Client: The target is a lipid/polyisoprenoid-binding YceI-like domain-containing protein from Cytophagales.

Target sequence: MKTIKTLFTLTLLLTAMAVQGQDRYLTRTGHIKFFSHAPLEDIEAHNNKVLSIVDLAKGQVAVDMLIKAFEFEKKLMQEHFNENYMESDKHPKSTFKGTFEVPDGLKSMTEGSYEVDVTGDLTVHGVTKPLSTKATLAVAGGKLSGGLVFKVKVKDHDIKIPKVVVRNIADEVEVTATFDFEPYK

Starting minibinder: MSEEELLELMKIVFDIYLNFRDFIDAEEFIKFMMHKLIEEFPGMDEEELYEKLEEFFEEEMKKLQ

Modelled complex:
């Protein structure tokens, strides 16, 4: 046997050990869209700078987003969102921290789609409320992704809308979150 | 970037860390954030920023005790 065979065997062993140690997955570019159906016009905003970490061994997830990173088509609406609705100077971020039961196939990163029940605390506008929702985690080509849709009532989070604009804002917004994760070593 | 702007940036980064501290320790989190910070502020010295964040995190962690 030559040195080449020995190096090949050791390389395979090290690669296998690295894969087995992979518990945490993260993204710095998660996407959150919110949509609000309002009487005068629909309101839509996007945040493409959402942070998330998922631990597949512990079944834990955290999400953090800066409110000022939400982009609106109309700058005036973005201004109102930050100044009047979210008060982003006082409450610069929204967060979620939760848990879920991890299917065995997902823990081993087996290709497929896995629906999980996530339960945790959602903080919006400085107000924390429990949230339980279904999320989809998918493994394709060895990569982890996640997505969910849920609704948030603005009054549950003490969001106060000036009377002059109250008729233009829906009571409930739909949140769509999409994450493409990378392994964290 | 001014000293005041850097201080505000470091406060924001630390506040985000507090949400993730059950998942990742402070040193790991600073490394995680450095990629994004350098992309957004490409004129900054990476080693200097990392050291300042470490010092800032150490001081802020003492305040939580």
């Amino acid at each position: 046997m030559k040195t080449i065979k020995t190096l090949f065997t050791l390389t395979l062993l090290l690669t296998a050990m690295a894969v087995q140690g992979q518990d945490r997955y993260l993204t710095r570019t998660g996407h959150i869209k919110f949509f609000s159906h309002a009487p005068l016009e629909d309101i839509e905003a996007h945040n493409n700078k959402v942070l998330s970490i998922v631990d597949l061994a512990k079944g834990q997830v955290a999400v953090d987003m800066l409110i000022k990173a939400f982009e609106f088509e109309k700058k005036l609406m973005q201004e109102h969102f930050n100044e009047n609705y979210m008060e982003s100077d006082k409450h610069p971020k929204s967060t979620f921290k939760g848990t879920f039961e991890v299917p065995d196939g997902l823990k081993s990163m087996t290709e497929g789609s896995y629906e999980v029940d996530v339960t945790g605390d959602l903080t919006v506008h400085g107000v924390t409320k429990p949230l339980s929702t279904k999320a989809t985690l998918a493994v394709a080509g060895g990569k982890l992704s996640g997505g969910l849709v849920f609704k948030v009532k603005v009054k549950d989070h003490d969001i106060k809308i000036p009377k002059v604009v109250v008729r233009n804002i829906a009571d409930e917004v739909e949140v769509t979150a999409t994450f493409d994760f990378e392994p964290y070593k | 970037m001014s000293e005041e702007e850097l201080l505000e940036l470091m406060k924001i980064v630390f506040d985000i860390y507090l949400n993730f501290r059950d998942f990742i320790d402070a040193e790991e989190f600073i490394k995680f954030m450095m990629h994004k910070l350098i992309e957004e502020f490409p004129g900054m010295d990476e080693e200097e920023l990392y050291e300042k964040l470490e010092e800032f995190f150490e001081e802020e962690m003492k305040k939580l005790q």

Consultant: All structures and binding outcomes here are computed estimates, and none has been measured.

Client: True or false: the p.Asp25Thr variant binds less tightly than the starting design.

Consultant: False; it is predicted to bind more tightly, and becomes the best design so far. Neither side chain at this binder loop position touches the target steadily, so any effect is probably indirect. The binder's Phe32 gains contact with target Thr27, while its Ile24 leaves target Tyr184.

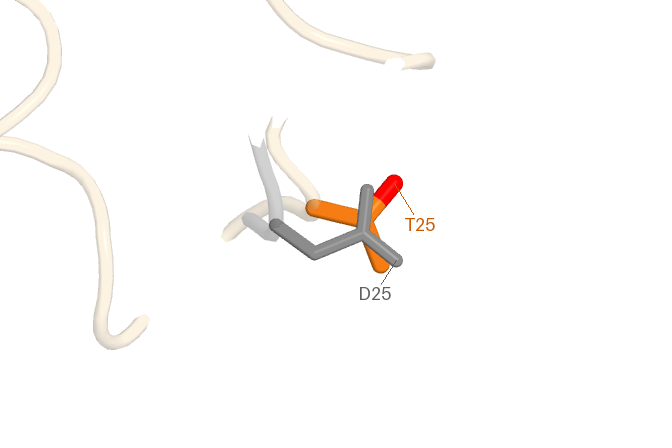
Close-up of p.Asp25Thr, old side chain gray and new orange, with target residues, otherwise blue, too distant to be drawn. Only one of the repeated predictions is pictured each time, with dashes for its possible hydrogen bonds; the text goes by what most predictions agree on, which may be fewer bonds.

Client: What is your verdict on p.Phe23Tyr: a help, a hindrance, or neither?

Consultant: A severe hindrance, by prediction. In the binder's loop, Phe23 lies against target Ile53, Asp55, Gln60, Val61 and Ala62, and its backbone hydrogen-bonds to target Arg24. With tyrosine, no reliable binding arrangement emerges. The added hydroxyl may not fit there.

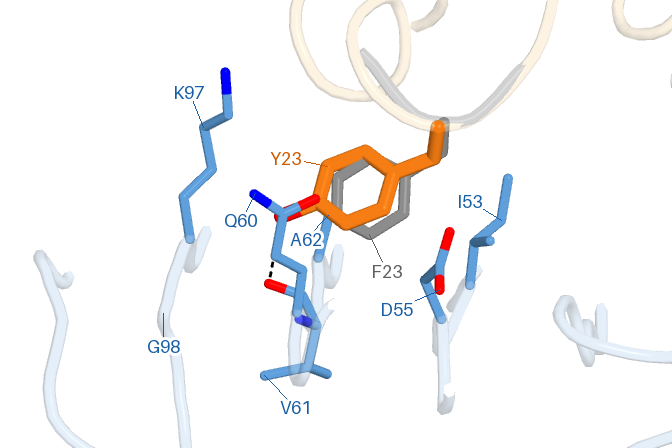
Close-up of p.Phe23Tyr with target Ile53, Asp55, Gln60, Val61 and Ala62.

Client: Would the binder bind better or worse after p.Glu28Ile?

Consultant: Much worse, the prediction suggests. Glu28, in the binder's second helix, forms a salt bridge with target Arg24 and rests against target Tyr184. Isoleucine leaves the complex's arrangement uncertain, perhaps because a hydrophobic side chain suits these polar groups poorly.

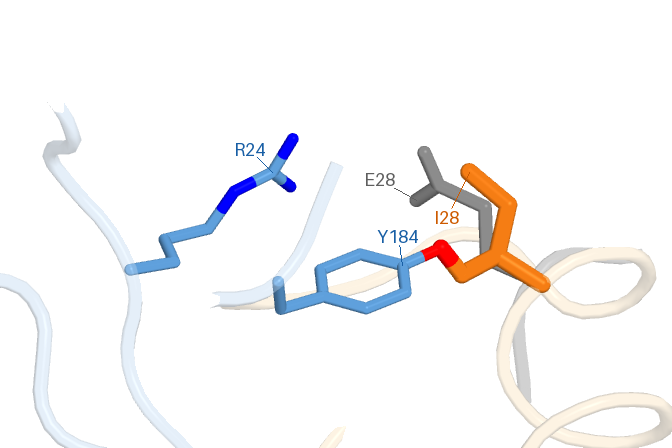
Close-up of p.Glu28Ile with target Arg24 and Tyr184.

Client: After p.Asn19Asp, does the binder bind more or less avidly?

Consultant: More avidly, as modelled, so the mutation stays. Asn19, in the binder's first helix, hydrogen-bonds to the backbone of target Val63 and touches target Thr95. Aspartate trades that bond for a salt bridge with target Lys93, which seemingly outweighs the like charge of nearby target Asp64.

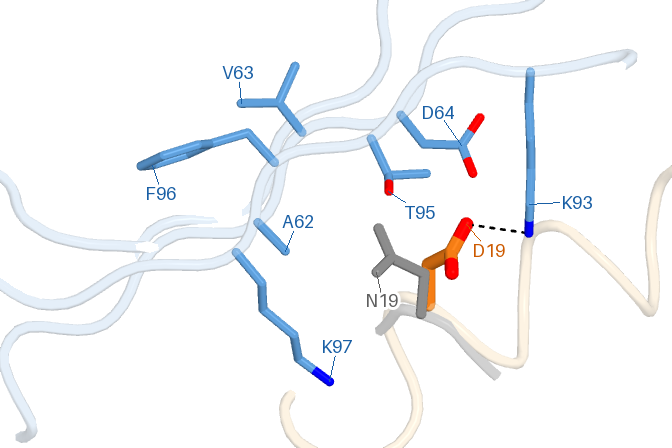
Close-up of p.Asn19Asp with target Val63, Asp64, Lys93 and Thr95.

Client: Good or bad for binding: p.Glu28Asp?

Consultant: Neither, in the prediction, so Glu28 remains. The shorter acid loses the salt bridge to target Arg24 but hydrogen-bonds to target Tyr184, which the binder's Ile24 also touches again. These changes may balance out.

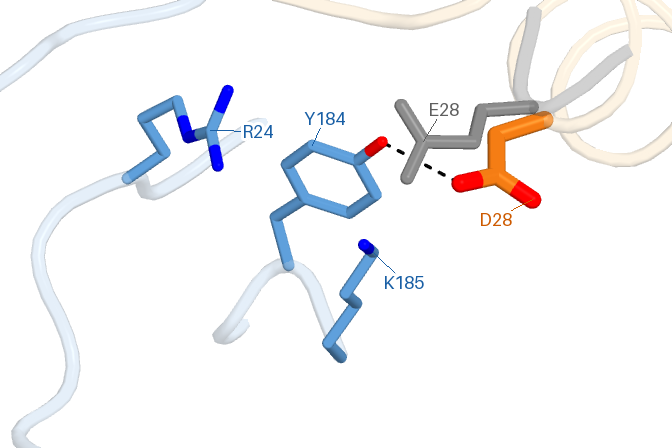
Close-up of p.Glu28Asp with target Arg24 and Tyr184.

Client: Is binding lower or higher after p.Asp19Pro?

Consultant: Far lower, as computed. Aspartate's salt bridge to target Lys93 is no longer possible, and the binder finds no convincing placement. Proline also lacks a backbone amide hydrogen and may distort the first helix.

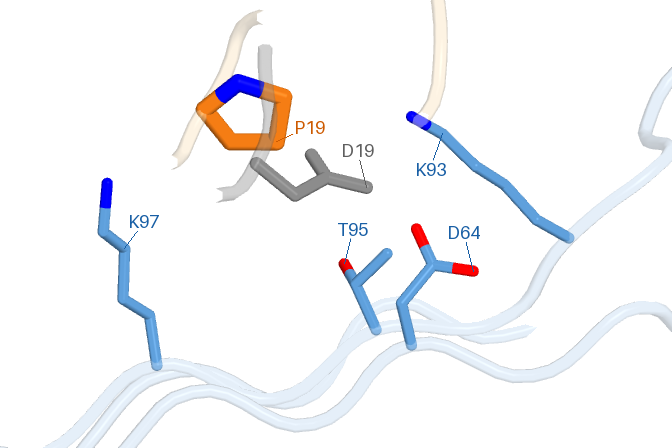
Close-up of p.Asp19Pro, laid onto the earlier design's pose, with target Asp64, Lys93, Thr95 and Lys97.

Client: True or false: p.Asp19Leu binds less tightly than the best design so far.

Consultant: True, it is predicted to bind less tightly. Leucine touches target Ala62, Asp64, Thr95 and Lys97, and its backbone hydrogen-bonds to Lys97. But the salt bridge to target Lys93 goes, as does a backbone hydrogen bond between the binder's Asp15 and that lysine. Hydrophobic contact seems a poor substitute in such charged surroundings.

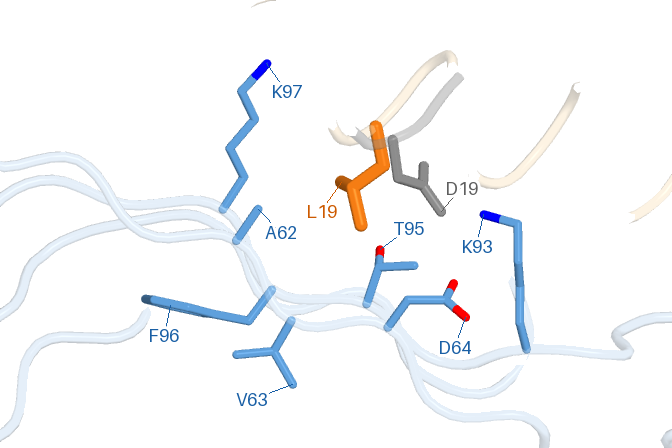
Close-up of p.Asp19Leu with target Ala62, Asp64, Lys93, Thr95 and Lys97.

Client: And your verdict on p.Glu28Trp: help, hindrance, or neither?

Consultant: A large predicted hindrance. Tryptophan lies against target Leu26 and Tyr184 but gives up the salt bridge to target Arg24. The binder's Ile24 and Met33 also lose touch with target Ile53 and Leu51, respectively, suggesting that the bulky ring disturbs the surrounding fit.

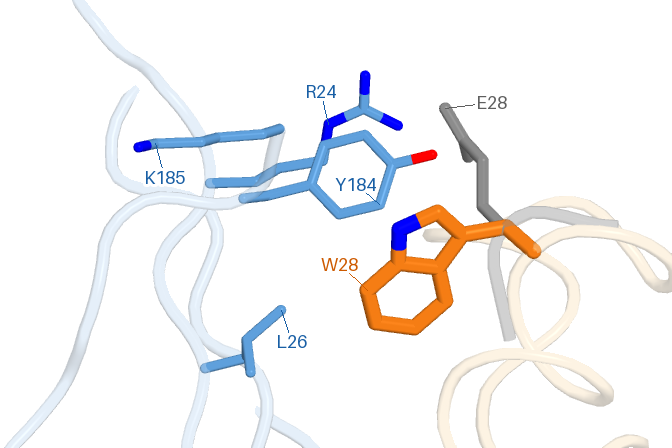
Close-up of p.Glu28Trp with target Arg24, Leu26 and Tyr184.

Client: Would binding be better or worse after p.His35Pro?

Consultant: Better, according to the prediction, making this the best design so far. Histidine and proline both rest against target Arg28 from the binder's second helix, so the contacts don't explain the gain.

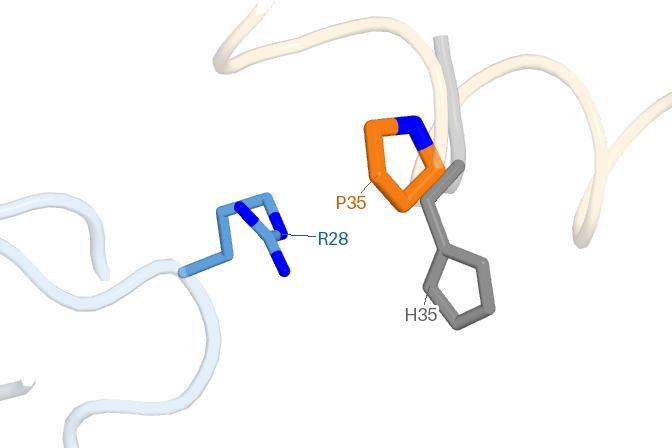
Close-up of p.His35Pro with target Arg28.

Client: After p.Asp19Asn/p.Glu28Asp, does it bind more or less avidly?

Consultant: Less avidly, as modelled. The binder's Asn19 recovers hydrogen bonds with target Val63 and Lys97, and its Asp28 forms one with target Tyr184, but the salt bridges to target Lys93 and Arg24 both disappear. The earlier single mutations point toward position 19 as the cause.

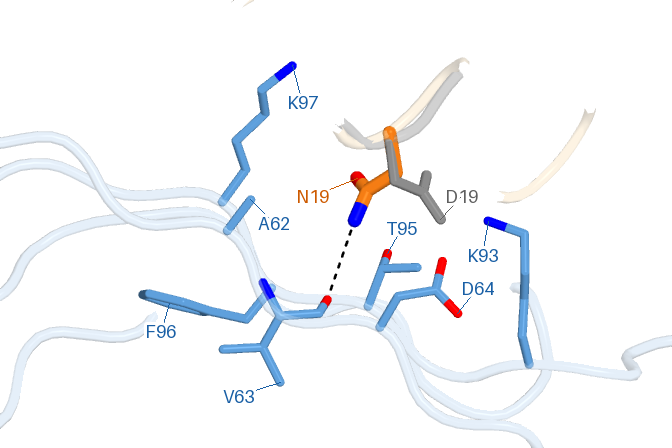
Close-up of p.Asp19Asn with target Val63, Asp64, Lys93, Thr95 and Lys97.

Client: Good or bad: p.Glu28Asp alone, now with Pro35 in place?

Consultant: Neither; predicted binding is about the same, and Glu28 stays. Again a hydrogen bond to target Tyr184 replaces the salt bridge to target Arg24. This supports attributing the preceding loss to p.Asp19Asn.

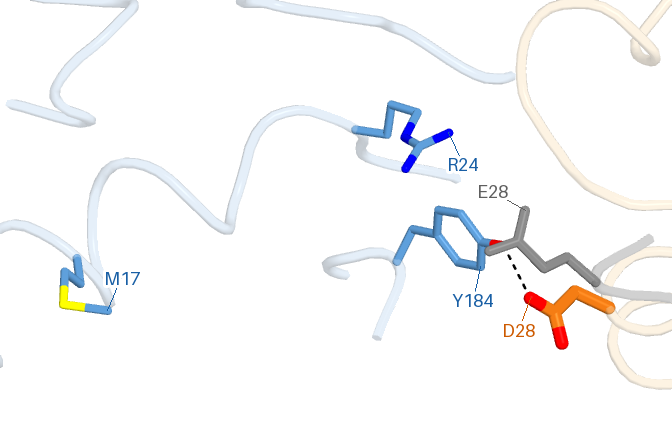
Close-up of p.Glu28Asp with target Met17, Arg24 and Tyr184.

Client: Is binding lower or higher after p.Asp15Asn/p.Phe32Leu?

Consultant: Lower, as computed. In the binder's first helix, Asn15 keeps the backbone hydrogen bond to target Lys93 but loses the salt bridge. In the second, Leu32 retains target Leu26 and Arg28 but misses Thr27 and Leu51, which phenylalanine reaches. The binder's Pro35 also leaves target Arg28. Either mutation could be responsible.

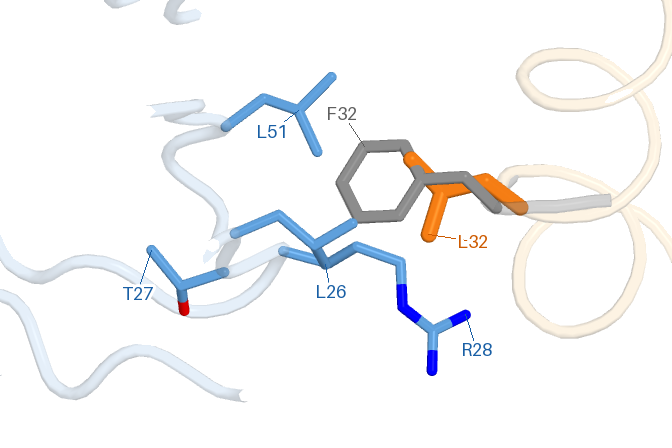
Close-up of p.Phe32Leu with target Leu26, Thr27, Arg28 and Leu51.

Client: True or false: p.Asp19Glu binds less tightly than the best design so far.

Consultant: True, by prediction. Glutamate forms salt bridges with both target Lys93 and Lys97 and avoids aspartate's close approach to target Asp64, so the contacts don't account for the loss. Possibly the longer, more flexible side chain costs more to hold in place.

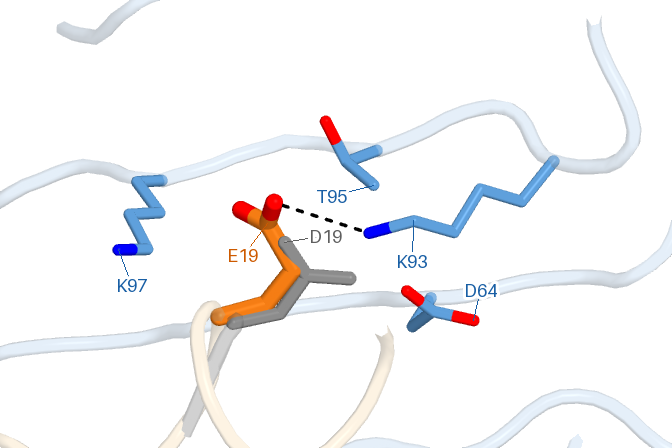
Close-up of p.Asp19Glu with target Asp64, Lys93, Thr95 and Lys97.

Client: Is p.Phe20Tyr/p.Pro35Asp a help, a hindrance, or neither?

Consultant: A major hindrance, as modelled. In the binder's first helix, Tyr20 keeps phenylalanine's contacts with target Leu51, Ser52, Ile53, Ala62 and Asp64, adding hydrogen bonds to the backbone of Leu51 and Asp64. The binder's Asp35 only grazes target Arg28, which proline rests against. Burying a hydroxyl or losing that contact could be costly, but this variant can't separate the two.

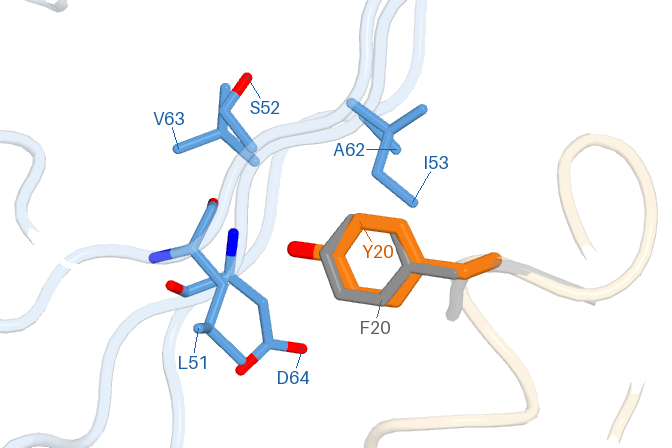
Close-up of p.Phe20Tyr with target Leu51, Ser52, Ile53, Ala62 and Asp64.

Client: Would binding be better or worse after p.Ile12Leu/p.Phe23Met?

Consultant: Better, the prediction says, and both are kept. In the binder's first helix, Leu12 reaches target Leu66, which isoleucine no longer touches steadily. Its Met23 preserves most of phenylalanine's contacts, exchanging target Ala62 for Val54. Flexible methionine may follow these strands more closely, though neither mutation can take the credit alone.

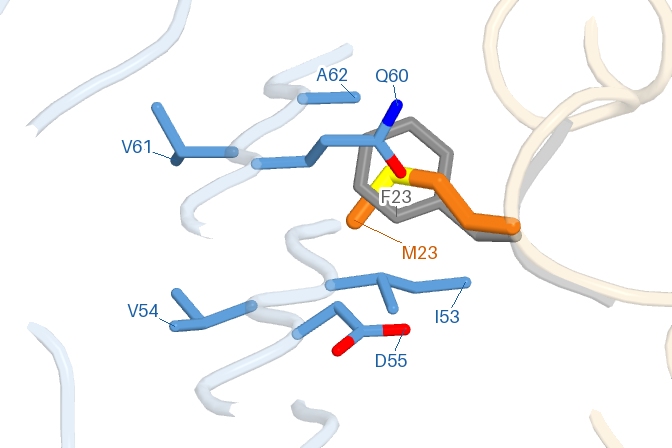
Close-up of p.Phe23Met with target Ile53, Val54, Asp55, Gln60, Val61 and Ala62.

Client: Which design is best overall?

Consultant: That last one, carrying p.Ile12Leu/p.Asn19Asp/p.Phe23Met/p.Asp25Thr/p.His35Pro. It is predicted to bind far better than the start, with a confidently modelled interface.

Final sequence: MSEEELLELMKLVFDIYLDFRDMITAEEFIKFMMPKLIEEFPGMDEEELYEKLEEFFEEEMKKLQ

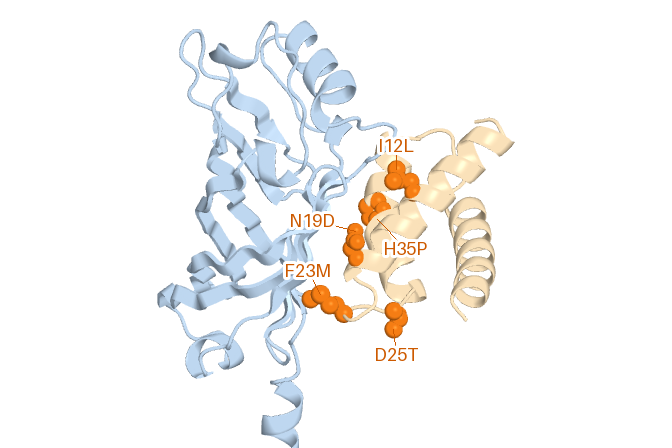
The whole final complex, target pale blue and binder pale orange, with side chains that differ from the start as orange spheres.

Client: What does this target want from a binder?

Consultant: The predictions favor hydrophobic side chains across its strands: the binder's Phe20, Met23, Ile24 and Met33 around target Leu51 and Ile53, Phe32 against target Leu26, and Leu12 against target Leu66. They favor acids alongside these, with Asp15 and especially the short Asp19 facing target Lys93, and glutamate or aspartate at binder position 28, near target Arg24 and Tyr184. The binder's Thr25 and Pro35 are also favored, for unclear reasons.

They argue against tyrosine at binder position 23, isoleucine or tryptophan at 28, and proline at 19, with smaller penalties there for asparagine, leucine or glutamate. The pairs p.Asp15Asn/p.Phe32Leu and p.Phe20Tyr/p.Pro35Asp are disfavored too, and extra hydrogen bonds or salt bridges don't guarantee better predicted binding.